# Shaping a nanobody against an AsnC family protein

The target is an AsnC family protein from Bacillota.

Target sequence: MAKRPTMKQLQMNDQQQSKQLAKLTQELNDLKAKSTHTDERLKNLERREIITLLQEKNIPGSSKYRYTYEEIAEIVGTSPSTVARIAKEEGISRRTYKVL

Starting nanobody, numbered sequentially along the chain: DVQLVESGGGLVQAGGSLRVSCAASGRTRLLYAMGWFRQAPGKEREFVAAISLILGITYYADSVKGRFTISRDSAKNTVYLQMNSLKPEDTAVYYCAAPRRRRGLTDNNEDDYDYWGQGTQVTVSS

Predicted structure:
């Protein structure tokens, strides 16, 4: 059975809780910064994957691409319009662009 | 619609090496990654290693870094796990797994893996 804390023990417990709160606040700020960096890394990774898949051919030297824009979008977990946009930005677009 | 078949398990002495393989068949055209998990008796299944089939980027659990190497063949239908410096605590059923689609940085979360093999037993004796 736990004894009732004295006033001095309550003051020490409050001081310990304040130090623990400061530590947790710093850890939260570190996690927030890590989360933002992780999002940027994920987007950069996805772009590299899309570029790689866009250039892949059925066989070496072939003019026939291995994957469609829809297949690339499915592999990477994005939209075909994102694949098309990246292809255009990288100068490797396969499509004649149309409005809608 | 994807089948995964592990092979290469067996009995090996501590300090030894073993290579397990996972062959993927069926609708493998759109696979993003393949990986290995393991489950020792009475324990939960844990992540071991994974490889991106697009860029070849590898991921490892801390417990196997420097000892295990995951790799793939050029056709991207087979992955290998080379296990060196084996310890008795590496004894487990090793499962090959693959995700159906990307769900973020999916290197160590069992819930991101949709296709599973039947497993191959690896036993490390002292």

Every gain, loss and neutral effect described here, like every structure, is a computational estimate rather than a measurement.

## The CDR loops around target E49 and I75

What happens when the starting nanobody takes the change R102H in CDR3?

Result: A predicted loss. Binder R102 forms a salt bridge with target E49, rests against target V76 and hydrogen-bonds to the V76 backbone. Histidine still touches V76 but drops the backbone bond and offers E49 only a hydrogen bond, suggesting that arginine's reach and charge matter.

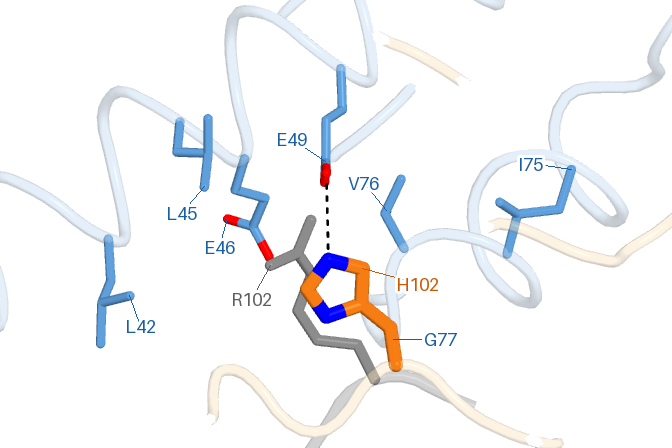
R102H near target E49 and V76, with the old side chain gray, the new one orange and target residues blue. Dashes in these pictures mark polar contacts in a single prediction; the discussion ignores those that don't recur across predictions.

How does Y59R in CDR2 compare with the running best?

Result: The prediction is essentially unchanged, so the starting design stays. Neither side chain holds a steady contact with the target. Binder R102 adds a hydrogen bond to the backbone of target I75, without evident benefit.

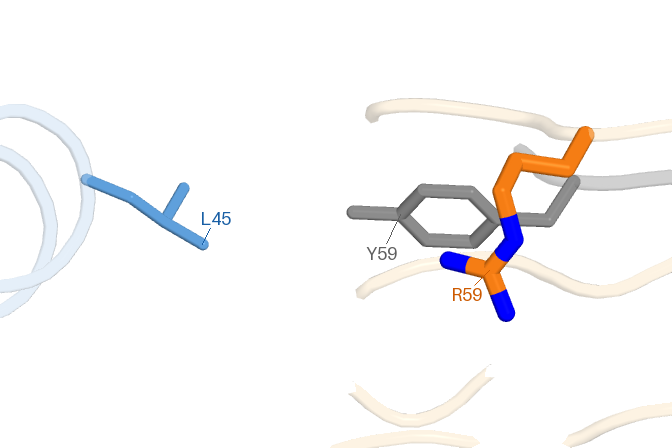
Y59R, shown with target L45.

What does Y32N + L55I, spanning CDR1 and CDR2, do?

Result: The pair brings a predicted loss. Binder N32 trades tyrosine's packing against target I75 for a hydrogen bond to its backbone. Binder I55 keeps leucine's contacts with target R48 and E49 and adds target T52, while binder S52 gains a hydrogen bond to E49. These added contacts do not explain the loss, and neither change is isolated.

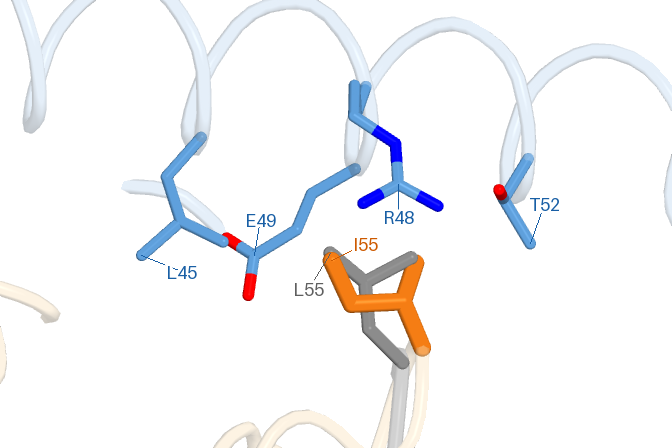
L55I beside target R48, E49 and T52.

How does L30H in CDR1 fare?

Result: It gives a predicted loss. Binder L30 lies against target E71, E74 and I75, whereas histidine misses E74. Binder R29 also stops packing against E71, and binder I54 against I75. A polar ring probably suits this patch less well than a hydrophobic side chain does.

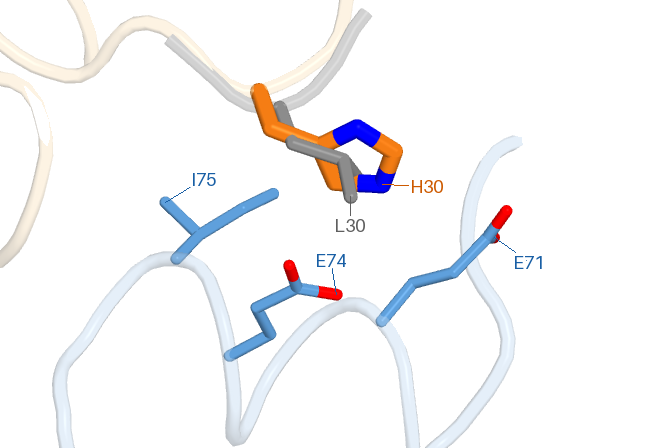
L30H beside target E71, E74 and I75.

What follows from L30I + I54T + R102K, one change in each CDR?

Result: A large predicted loss, with no reliable placement on the target. The changes reshape binder position 30, shorten the salt-bridging residue at 102, and put a small polar group where binder I54 meets target E49, T52, L53 and I75. Any of them could contribute.

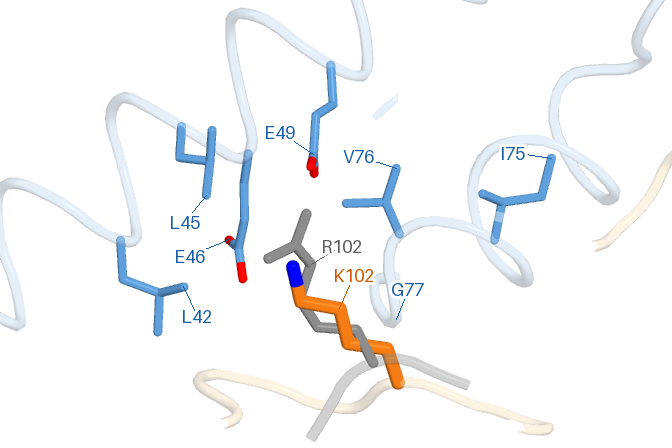
R102K overlaid on the earlier design's pose, near target E49 and V76.

## CDR2 side chains and the base of CDR3

What is the effect of I54R alone?

Result: The predicted loss is large, and the binding arrangement becomes uncertain. Target E49 might seem to invite a positive charge, but binder I54 also touches the hydrophobic target residues L53 and I75. A long, charged side chain plausibly fits that space poorly.

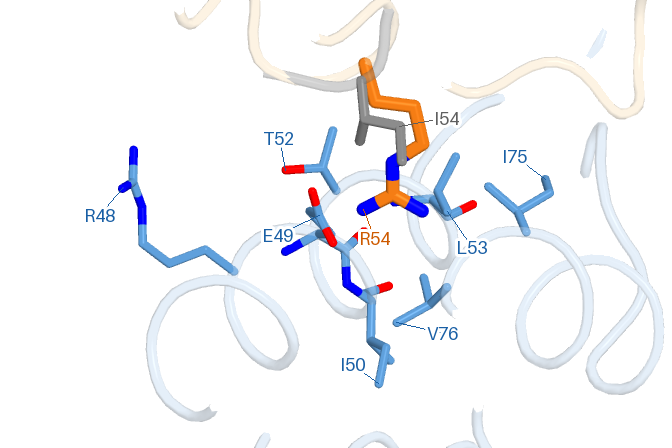
I54R overlaid on the earlier design's pose, among target E49, T52, L53 and I75.

How does the neighboring change L55F turn out?

Result: This candidate shows a large predicted loss. Binder L55 rests against target R48 and E49, and phenylalanine leaves no dependable model of the complex. Both residues are hydrophobic, so the ring's bulk or shape is the likelier problem.

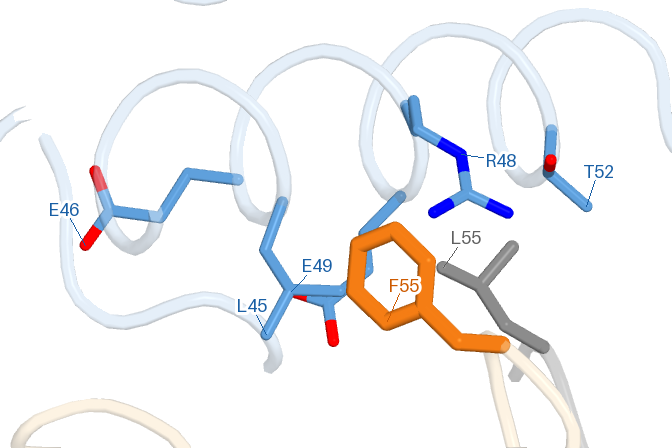
L55F overlaid on the earlier design's pose, near target R48 and E49.

What does D112A, toward the end of CDR3, do?

Result: A predicted gain, and D112A joins the running best. Neither aspartate nor alanine steadily touches the target, so contacts do not explain it. Removing the charge might alter the loop's conformation or longer-range electrostatics.

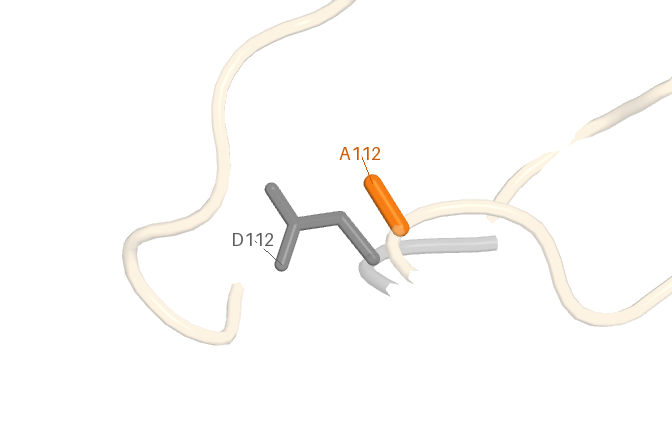
D112A, with no target residue close enough to be drawn.

## CDR1 and its neighboring loops

On the D112A background, how does L30A + Y32M + I54L perform?

Result: It produces a large predicted loss and cannot be placed with confidence. Alanine removes most of the side chain that meets target E71, E74 and I75, while leucine alters the branching at binder position 54. Binder Y32 only grazes I75 beforehand, but the three effects cannot be separated.

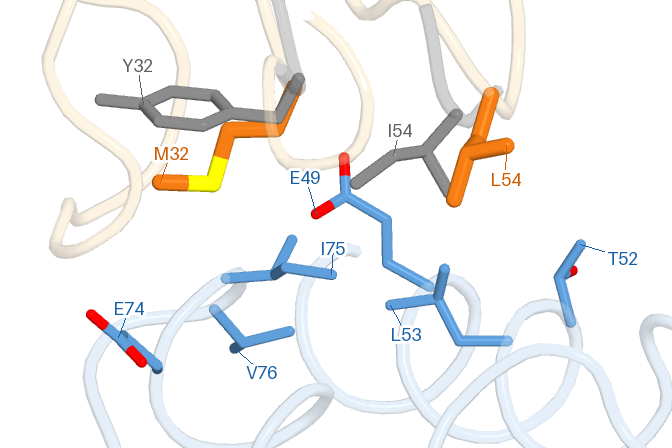
I54L and Y32M, with target E49, T52, L53 and I75.

What comes of L30F + L55M + R102P?

Result: A large predicted loss follows, with no trustworthy bound arrangement. Proline cannot replace the salt bridge from binder R102 to target E49, and it constrains the backbone. That is a plausible cause, although the two accompanying changes also fall on packing residues.

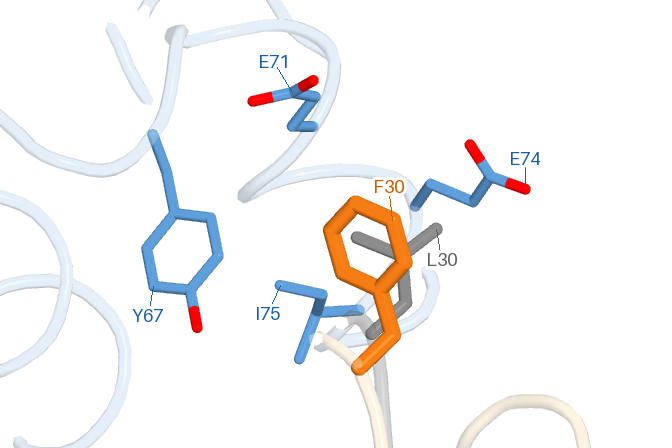
L30F, with target Y67, E71, E74 and I75.

How does R29Y + L30M + Y32W, all within CDR1, compare?

Result: The outcome is a large predicted loss, and the new contacts are uncertain. Binder R29 forms a salt bridge with target E71 and hydrogen bonds with the target loop at R66 and Y67. Tyrosine lacks the charge for that bridge, though methionine or the bulky tryptophan may also contribute.

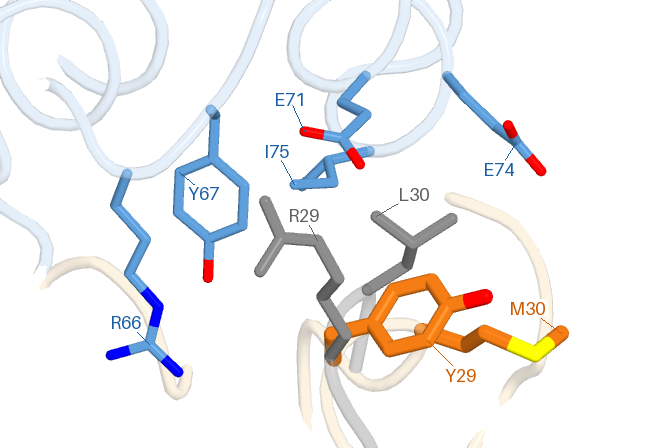
R29Y and L30M overlaid on the earlier design's pose, near target R66, Y67, E71 and I75.

What happens with R29L + I54D + L55F?

Result: Together they cause a large predicted loss, leaving no convincing pose. Binder position 29 loses the charge that pairs with target E71, and aspartate at 54 would sit near the like-charged target E49. L55F already gave a large loss alone, so the share of the other two is unknown.

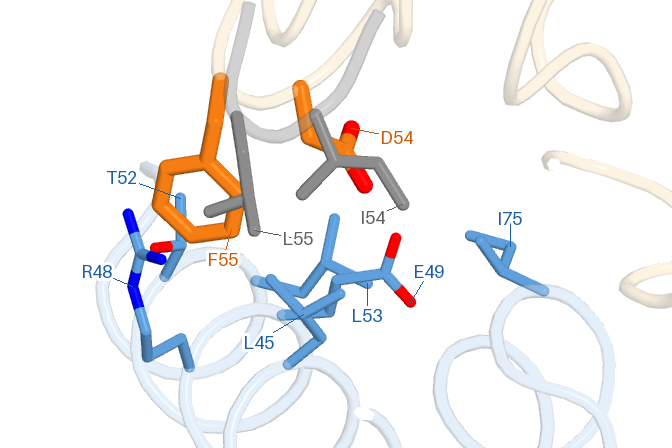
L55F and I54D overlaid on the earlier design's pose, near target R48, E49, T52 and L53.

What does R29K + Y32F do to the running best?

Result: The pair yields a predicted gain and is carried forward. Binder K29 keeps the salt bridge to target E71 and the hydrogen bonds to target R66 and Y67. It packs against R66 rather than E71, without arginine's close approach of like charges. Binder F32 settles against target I75, which tyrosine only grazed. Less repulsion, better packing or both could account for the gain.

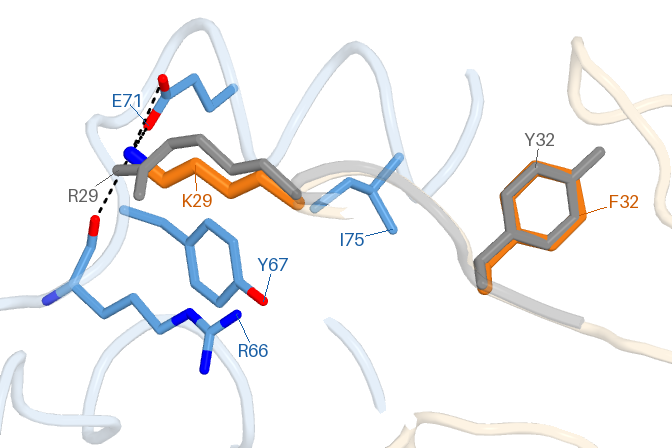
R29K and Y32F, with target R66, Y67, E71 and I75.

## The patch at target E71, E74 and I75, and the interface rim

With R29K + Y32F + D112A in place, what does L30F do?

Result: The predicted effect is neutral, and the change is not kept. Phenylalanine covers target E71, E74 and I75 as leucine does, and binder R27 gains a salt bridge to E74. The patch appears to tolerate a nonpolar ring.

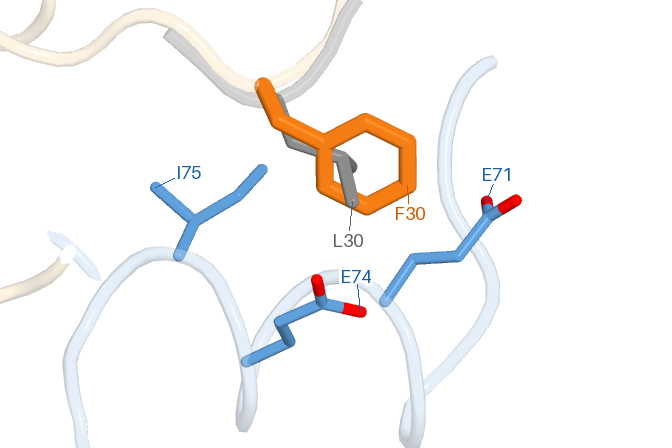
L30F beside target E71, E74 and I75.

How does Y59G + R102N fare?

Result: A predicted loss. Glycine removes the faint contact between binder Y59 and target R41. Binder N102 keeps arginine's contacts with target I75 and V76, but loses target G77 and reduces the salt bridge with target E49 to a hydrogen bond. The resemblance to R102H points toward the missing charge, without ruling out Y59G.

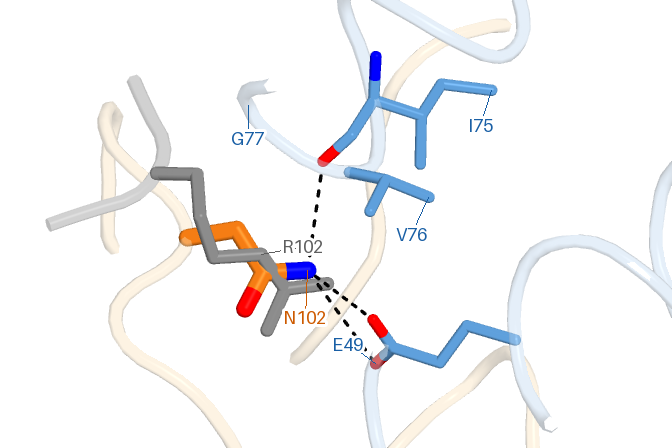
R102N, with target E49, I75, V76 and G77.

What is the effect of L30F + D107F?

Result: There is neither a predicted gain nor a loss, so the running best stands. Binder F30 meets the same target residues as leucine, and binder position 107 in CDR3 has no steady contact before or after. Binder R102 stops touching target G77, at no apparent net cost.

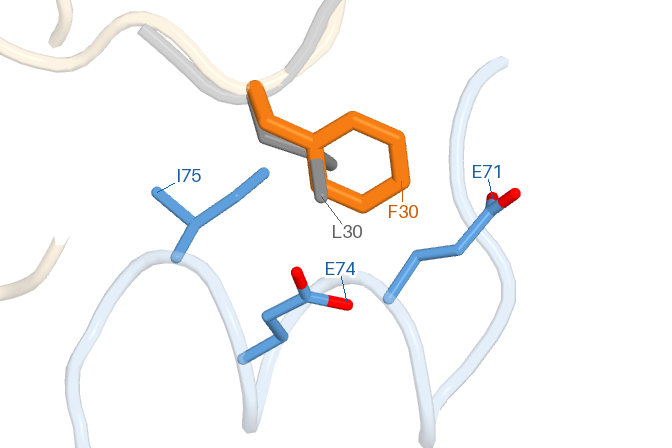
L30F, shown with target E71, E74 and I75.

How does L30F + S52N + N108A compare?

Result: This candidate makes a predicted gain and becomes the running best. In CDR2, binder N52 hydrogen-bonds to target E49, which serine hardly reached. Binder F30 preserves the packing at its position and binder R27 gains a salt bridge to target E74, while binder F32 loses its packing against target I75. Binder position 108 in CDR3 makes no steady contact either way. Since L30F alone was neutral, S52N, N108A or the combination probably supplies the gain.

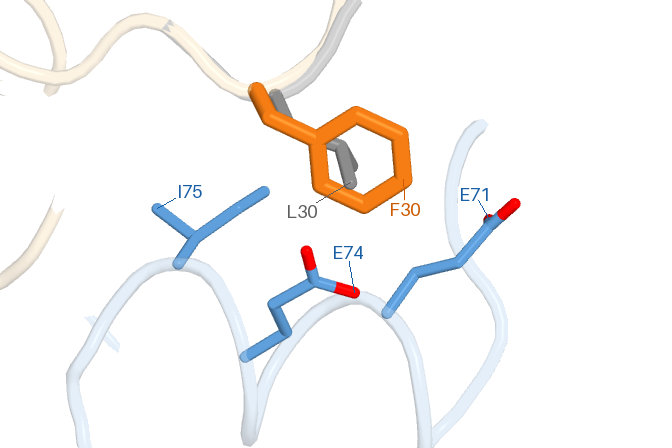
L30F next to target E71, E74 and I75.

## The whole interface

The overall best design carries R29K + L30F + Y32F + S52N + N108A + D112A. It shows a large predicted gain over the start, with a confidently modelled interface.

Final sequence: DVQLVESGGGLVQAGGSLRVSCAASGRTKFLFAMGWFRQAPGKEREFVAAINLILGITYYADSVKGRFTISRDSAKNTVYLQMNSLKPEDTAVYYCAAPRRRRGLTDANEDAYDYWGQGTQVTVSS

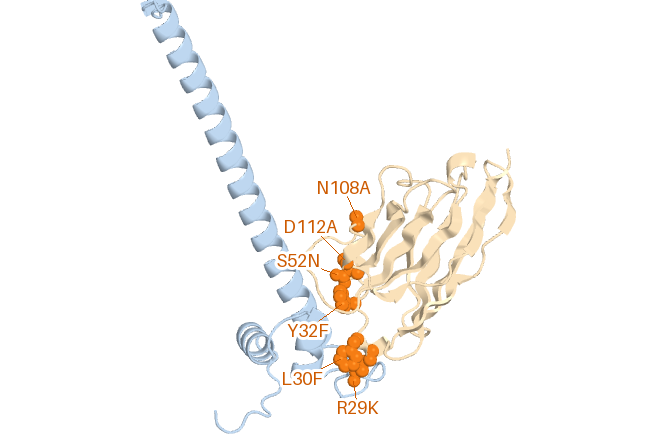
The final complex, with the target pale blue, the binder pale orange and side chains that differ from the start as orange spheres.

The predictions favor a binder that meets this target's glutamates with positive charges: binder R27 with target E74, binder K29 with target E71, and binder R102 with target E49. Binder K29 also hydrogen-bonds to the target loop at R66 and Y67, and the polar binder N52 gives E49 another partner.

Alongside these, they favor hydrophobic side chains of particular shapes. Leucine or phenylalanine suits binder position 30, against target E71, E74 and I75. The aliphatic binder residues I54 and L55 cover target R48, E49, T52 and L53, and binder L105, never varied, rests on target L42. Away from the contacts, alanine is preferred to aspartate at binder position 112.

Single changes argue against histidine at binder position 30 or 102, arginine at 54 and phenylalanine at 55. Combined changes suggest, less firmly, avoiding polar residues at 54 and any removal of the positive charge at 29 or 102.